The target is an IDEAL domain-containing protein from an unclassified Bacillus, possibly just one domain of it. The starting binder is a nanobody (VHH) that finds no reliable position against it. All structures and outcomes here are computed, and none has been tested by experiment.

Target sequence: MFKSGDWIIDNNSGTFGTVSNVFVDGVTAHFGRRVVIRTFDQISLAPVEIPQEDLLAMQHLAVETGDLEWFCELGKRLGVDVHG

Starting nanobody: QVQLQESGGGLVAAGGSLRLSCAASGNTFSIQLMGWYRQAPGKERELVASIDDEGNAIYADSVKGRFTISRDNAKNTVYLAMASLKPEDTAVYYCAAYDDEGDYDGDDWEDFYQYWGQGTQVTVSS

The predicted pose of the binder on its target:
């Protein structure tokens, strides 16, 4: 179900992350600079088809609303999506 | 920059229990993930359990319900409590650690962890 590189959402915090490695019961995942373990019921797949235009628009919204944490997260993911 | 030292291995009868310890020294604040792996003779090294710095853990299916990984951040030590041991658990058990300063881009589990201990033998007699 999950693969390395998949975009995910932490079901508890709602933050976006990326799957690093997949195991029988869960994953290691990056949420920003943190590497954590999540079981499969603690995460959900995010849409992998979010276009770069939409990610950039989200980043502009984060700047306008002053959401620095969201801005940084989106910037990291834009770099990953460019190589895709 | 991180050194890992395992202890607690030995010979035990089937159905018995052991507790392995792994002490980390050096720059342990950068360690985010620690785990236990094992390798039986002639087999590939396999995951037993991993634990993150929040206390979340995963287990191999073969040890689920019998083994418990735990972490004492104050002592920079990770533990593996092994119960209901079977002869199939006989292996050298290795401690491993990941820190976020490494550039990992491989798809092999062994390339992911940067620090490894020397291993401790666990032998379960039938």
């Amino acid at each position: 179900m999950f693969k390395s590189g998949d975009w995910i959402i932490d079901n508890n915090s709602g933050t976006f992350g990326t799957v690093s490695n997949v195991f029988v019961d869960g994953v290691t995942a990056h949420f920003g600079r943190r590497v954590v373990i999540r079981t499969f019921d603690q995460i959900s797949l995010a849409p992998v088809e979010i276009p770069q235009e939409d990610l950039l628009a989200m980043q502009h919204l984060a700047v306008e609303t002053g959401d620095l944490e969201w801005f940084c997260e989106l910037g990291k993911r834009l770099g990953v999506d460019v190589h895709g | 920059q991180v050194q890992l030292q395992e202890s607690g291995g030995g010979l035990v009868a089937a159905g018995g229990s052991l507790r392995l310890s792994c002490a980390a020294s050096g720059n342990t604040f950068s360690i985010q993930l620690m785990g236990w792996y094992r390798q039986a003779p002639g087999k590939e090294r396999e995951l037993v359990a991993s634990i993150d710095d929040e206390g979340n853990a995963i287990y191999a299916d073969s040890v689920k319900g019998r083994f418990t990984i735990s972490r004492d951040n104050a002592k920079n030590t990770v533990y593996l409590a092994m119960a209901s041991l079977k002869p199939e658990d006989t292996a050298v058990y290795y401690c491993a650690a990941y820190d976020d300063e490494g550039d990992y881009d491989g798809d092999d589990w062994e390339d992911f962890y940067q620090y490894w201990g020397q291993g401790t033998q666990v032998t379960v007699s039938s």

Numbering runs sequentially along each chain, without an antibody scheme. Every change is in the binder, and each variant is made from and compared with the reference, the best design so far.

## Variant 1

Binder D53 in CDR2 and Y104 in CDR3 have no defined partners. What does D53G/Y104V do?

Prediction: The variant ranks about the same. Shrinking both side chains leaves the nanobody without a settled pose.

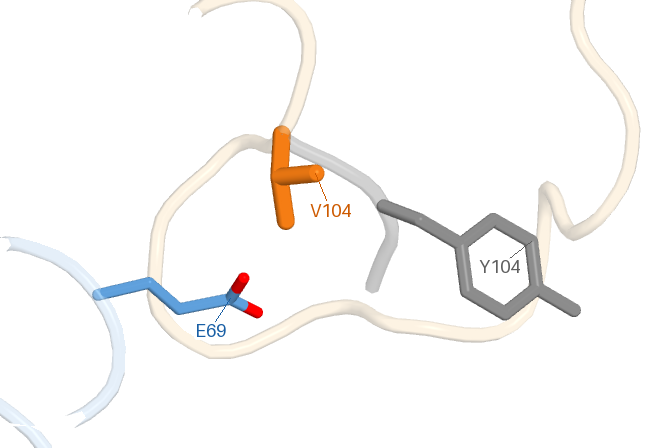
Y104V near target E69, with the old side chain gray, the new one orange and target residues blue. Each close-up shows one of several predicted models, with close polar atoms joined by dashes; the discussion ignores those that don't recur across predictions.

## Variant 2

I58L/E110P alters a CDR2 residue and a CDR3 residue, neither with known contacts. How does it compare?

Prediction: By the model, binding is about as likely as before. The placement stays uncertain, so there are no contacts to interpret.

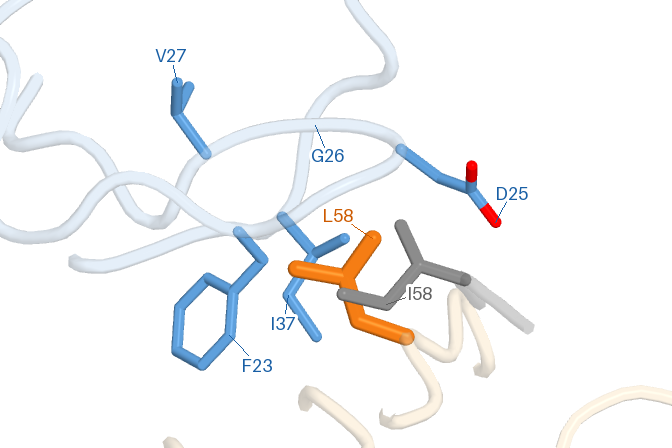
I58L with target F23, D25, G26, V27 and I37.

## Variant 3

Binder L33 in CDR1 and N56 in CDR2 also lack established partners. What follows from L33I/N56G?

Prediction: The score hardly moves, and no dependable pose emerges. The starting design remains the reference.

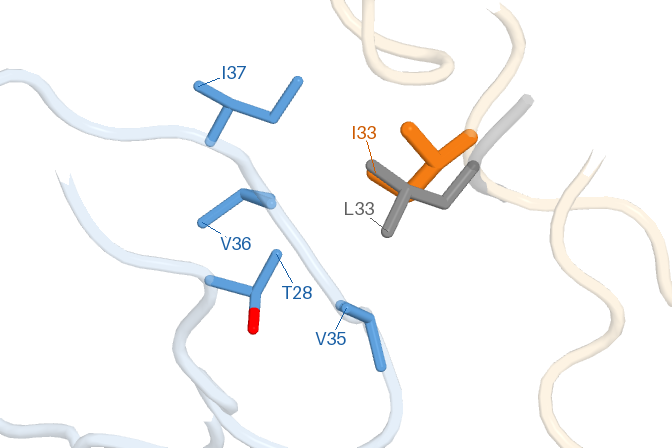
L33I with target T28, V35, V36 and I37.

## Variant 4

G106P/F112P puts prolines at two CDR3 positions with no defined contacts. How does the model respond?

Prediction: The modelled interface improves, and this becomes the reference. A pose now appears, with P106 grazing target E69 and P112 grazing target S20 and N21. Such light contact suggests that the prolines help by restricting the loop's shape, though their shares cannot be separated.

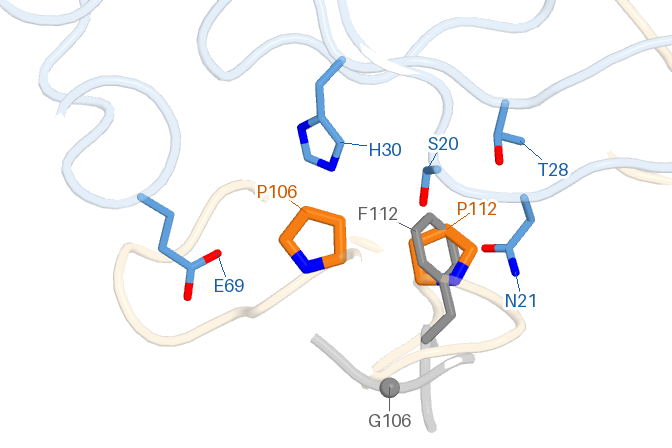
G106P/F112P with target S20, N21, T28, H30 and E69.

## Variant 5

In CDR2, binder D52 rests against target V36 and I37 and hydrogen-bonds to the I37 backbone. What is the effect of D52Y?

Prediction: The variant is far less likely to bind, by the model, and loses its defined pose. Tyrosine is probably too large to reproduce the short aspartate's hydrogen bond to this strand.

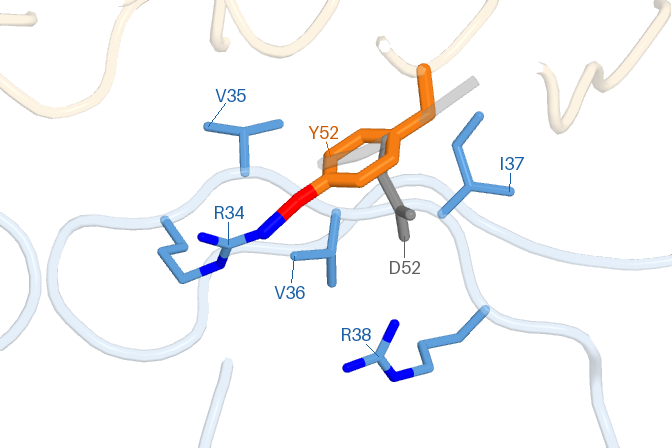
D52Y beside target R34 through R38.

## Variant 6

Binder I58 now lies against target F23, D25, G26 and I37. How does I58L fare by itself?

Prediction: Predicted affinity is higher, and the change is carried forward. L58 keeps those partners and adds target V27. Binder L47, S50 and P112 gain packing on target N21, F23 and S20, respectively, while binder D100 loses a backbone hydrogen bond to target R33.

Leucine branches farther from the backbone and may fit this largely hydrophobic patch better. In variant 2, it perhaps had no stable pose to improve.

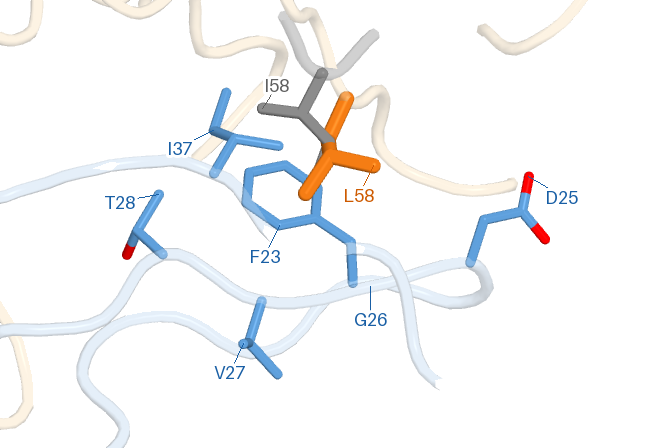
I58L with target F23, D25 through T28, and I37.

## Variant 7

In CDR3, binder E110 contacts target S4 and makes a backbone hydrogen bond with target N21, which binder D111 only brushes. What does E110P/D111N do?

Prediction: The variant ranks better and becomes the reference. P110 sits against target T18 and S20, with backbone hydrogen bonds to target S20 and H30, while N111 still only brushes N21. Binder Q32 gains packing on target R34, and binder D100 and Y104 engage target R33.

Proline may hold the loop in a better shape for this surface, although removing two negative charges could also contribute.

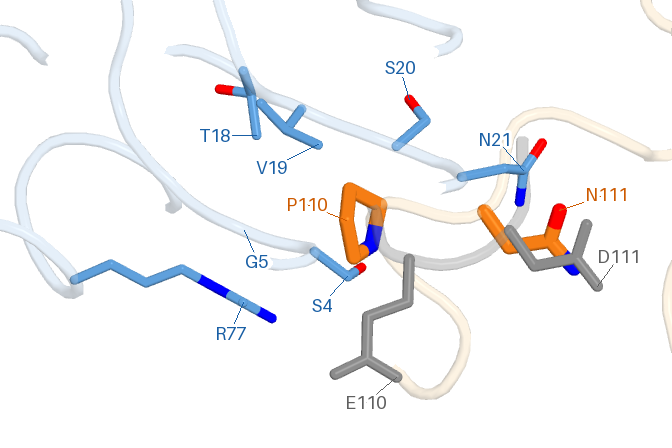
E110P/D111N with target S4, G5, T18 through N21, and R77.

## Variant 8

Binder Y59 in CDR2 makes only glancing contact with target F23 and V24. How does Y59T compare?

Prediction: The variant is level with the reference by the score and is not kept. T59 still grazes F23, so the ring seems dispensable. Binder Y98 and Y104 lose packing on target H30 and R33, respectively, without evident cost.

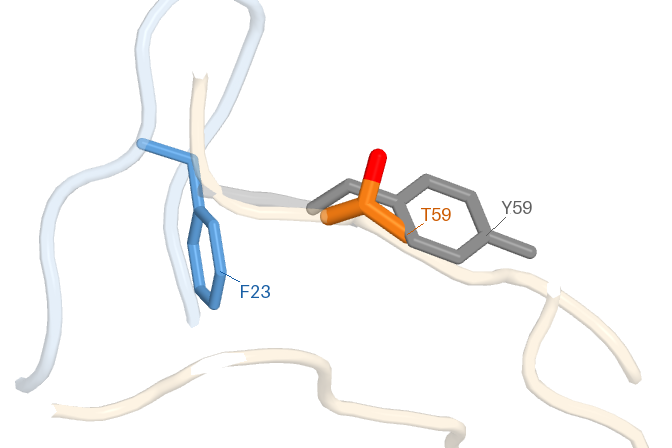
Y59T beside target F23.

## Variant 9

In CDR3, binder D100 lies against target R33 and hydrogen-bonds to it through the backbone, while binder E101 just reaches it. What happens with D100E/E101A?

Prediction: Predicted affinity is essentially unchanged, and the reference stays. E100 and A101 keep the same contacts, though binder Y104 loses its hydrogen bond to target H30. A backbone bond can survive a side-chain swap, which may explain the tolerance.

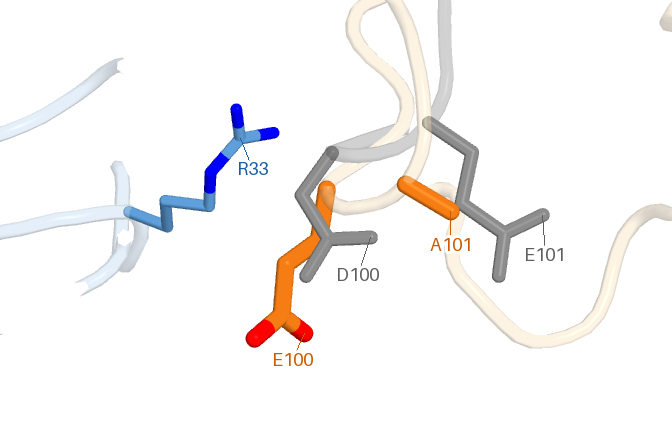
D100E/E101A beside target R33.

## Variant 10

Binder A57 in CDR2 skims target I37, and binder D103 in CDR3 has no lasting target contact. What comes of A57L/D103W?

Prediction: The modelled interface deteriorates sharply, and no reliable pose remains. The sparse original contacts do not explain this. Either larger, hydrophobic residue might disturb its loop.

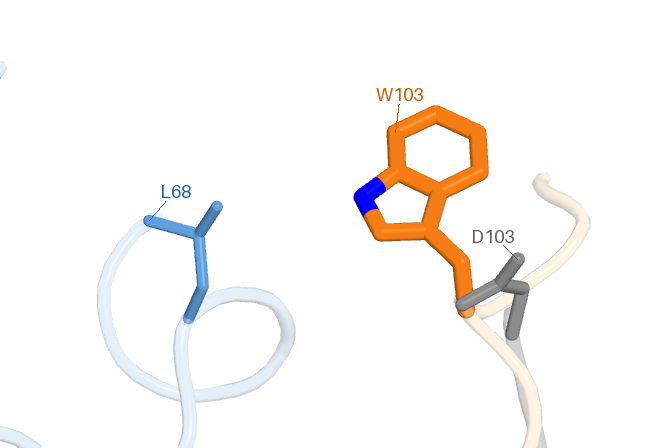
D103W near target L68.

## Variant 11

Binder P110 rests on target T18 and S20, with backbone hydrogen bonds to target S20 and H30. What does P110Q do?

Prediction: The variant ranks far worse. Q110 shifts to target S4 and a backbone hydrogen bond with target N21, just as E110 sat, and binder Y104 loses its bond to target H30. Neutral glutamine behaves like glutamate here, suggesting that the proline ring matters beyond the removal of charge.

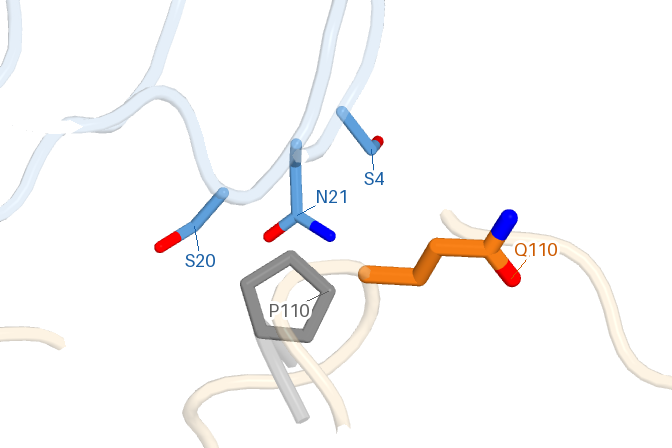
P110Q with target S4, S20 and N21.

## Variant 12

In CDR2, binder S50 sits against target F23, and binder Y59 brushes target F23 and V24. How does S50V/Y59G fare?

Prediction: By the model, binding is much less likely. V50 touches target F23, T28 and I37, and G59 grazes F23. In CDR3, however, P112 loses target S20 and V35, and Y104 loses target R33.

Valine may crowd the interface, or glycine may loosen CDR2. The tolerance of threonine at 59 does not clear glycine of blame.

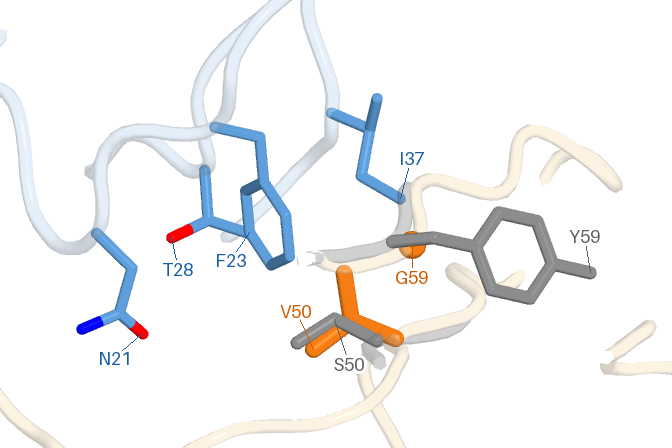
S50V/Y59G with target N21, F23, T28 and I37.

## Variant 13

S50I/N56L replaces two polar CDR2 residues, which contact target F23 and I37, respectively. What is the result?

Prediction: Predicted affinity is far lower, and the pose becomes uncertain. Together with variant 12, this suggests little room at binder position 50, although neither variant changes it alone.

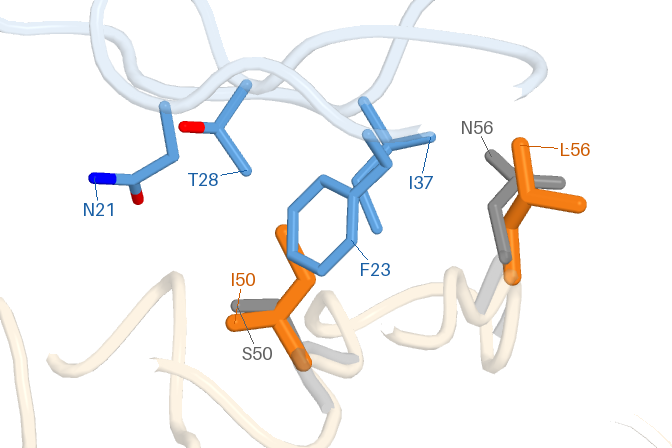
S50I/N56L with target N21, F23, T28 and I37.

## Variant 14

In CDR3, binder D100 engages target R33, and binder W109 lies across target T18 and H30. How does D100W/W109Y compare?

Prediction: It is markedly inferior by the score. W100 retains the packing and backbone bond with R33, and binder D52 gains target V36, but Y109 reaches only T18 and binder Y98 also leaves H30. The smaller ring may cover this patch poorly, or losing the negative charge beside R33 may be costly.

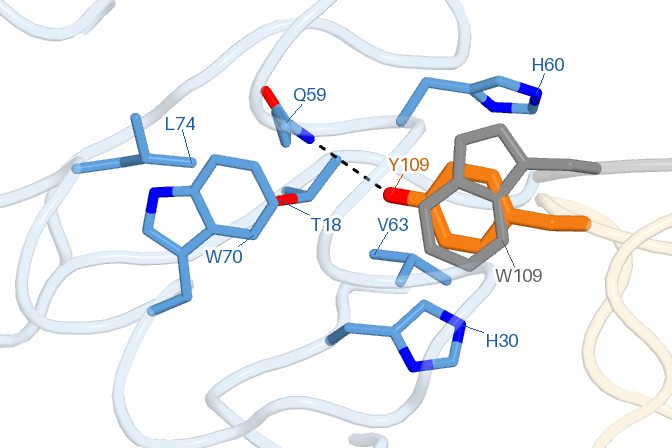
W109Y with target T18, H30, Q59, H60, V63, W70 and L74.

## Variant 15

Binder A57 lightly touches target I37, while binder D100 holds target R33 by packing and a backbone bond. What does A57Y/D100M do?

Prediction: The variant ranks worse, although both positions keep their contacts. Binder Y104 and P110 gain target E69 and S4, respectively, and binder Y98 loses target H30.

The contacts offer no clear cause. A preference for an acid at 100 would fit variants 9 and 14, but bulk at 57 would also fit variant 10.

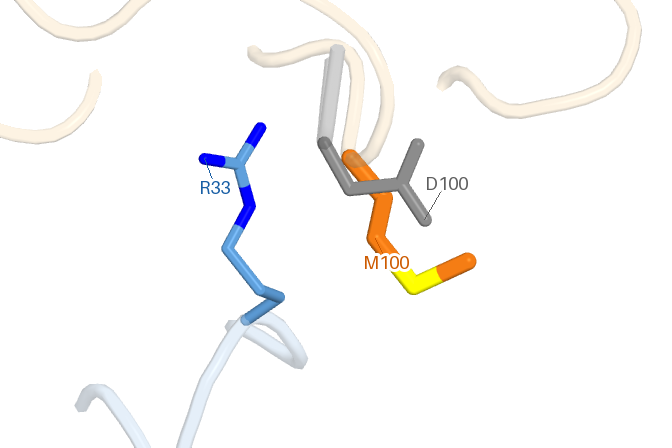
D100M beside target R33.

## Variant 16

In CDR3, binder E101 grazes target R33, and binder Y104 packs against target H30 and R33 while hydrogen-bonding to H30. What follows from E101R/Y104W?

Prediction: The modelled interface holds about steady, and the reference stays. R101 still grazes R33, W104 lies against target H30 and E69, and binder L33 loses target I37. The charge at 101 and the hydrogen bond from 104 both appear dispensable.

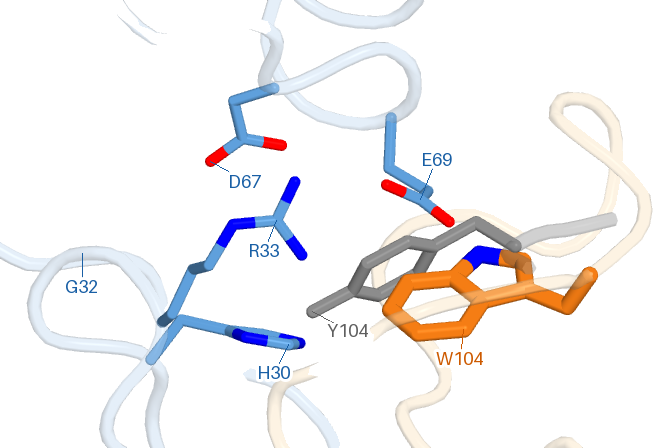
Y104W with target H30, G32, R33, D67 and E69.

## The final design and what the target wants

The best design is variant 7, which carries I58L/G106P/E110P/D111N/F112P. It ranks far better than the start, with a moderately confident predicted interface.

Final nanobody: QVQLQESGGGLVAAGGSLRLSCAASGNTFSIQLMGWYRQAPGKERELVASIDDEGNALYADSVKGRFTISRDNAKNTVYLAMASLKPEDTAVYYCAAYDDEGDYDPDDWPNPYQYWGQGTQVTVSS

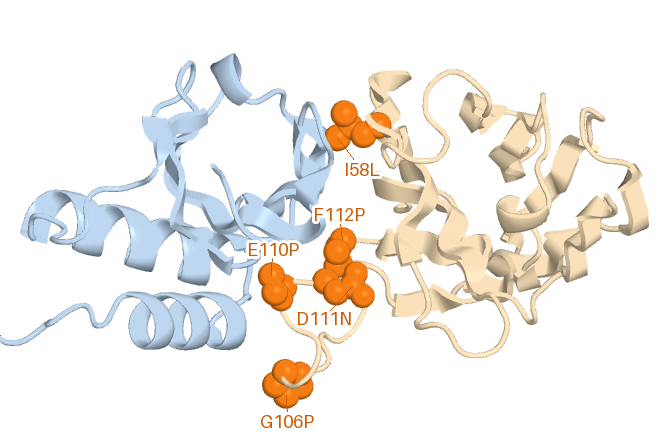
The final complex, with the target pale blue, the binder pale orange and side chains that differ from the start as orange spheres.

The predictions favor a binder that covers the target's strands with closely fitted side chains. Around target F23, V27 and I37, they favor leucine at binder 58 and a short aspartate at 52 to reach the I37 backbone, probably with a small residue at 50. Binder L33 covers target T28, V35 and I37. Salt bridges join binder D53 and E54 to target R34, and binder K64 to target D25, though no variant isolates their value.

In CDR3, the predictions favor proline at 110 against target T18 and S20, along with the jointly introduced prolines at 106 and 112. Binder Y98, Y104 and W109 surround target H30 with aromatic rings. Tryptophan at 109 and an acid at 100, beside target R33, are the safer choices, while 59, 101 and 104 tolerate some variation.

The clearest changes to avoid are D52Y and P110Q. Larger hydrophobic residues at 50, 56, 57, 100 and 103 also accompany lower predicted affinity, although each is tested only alongside another change.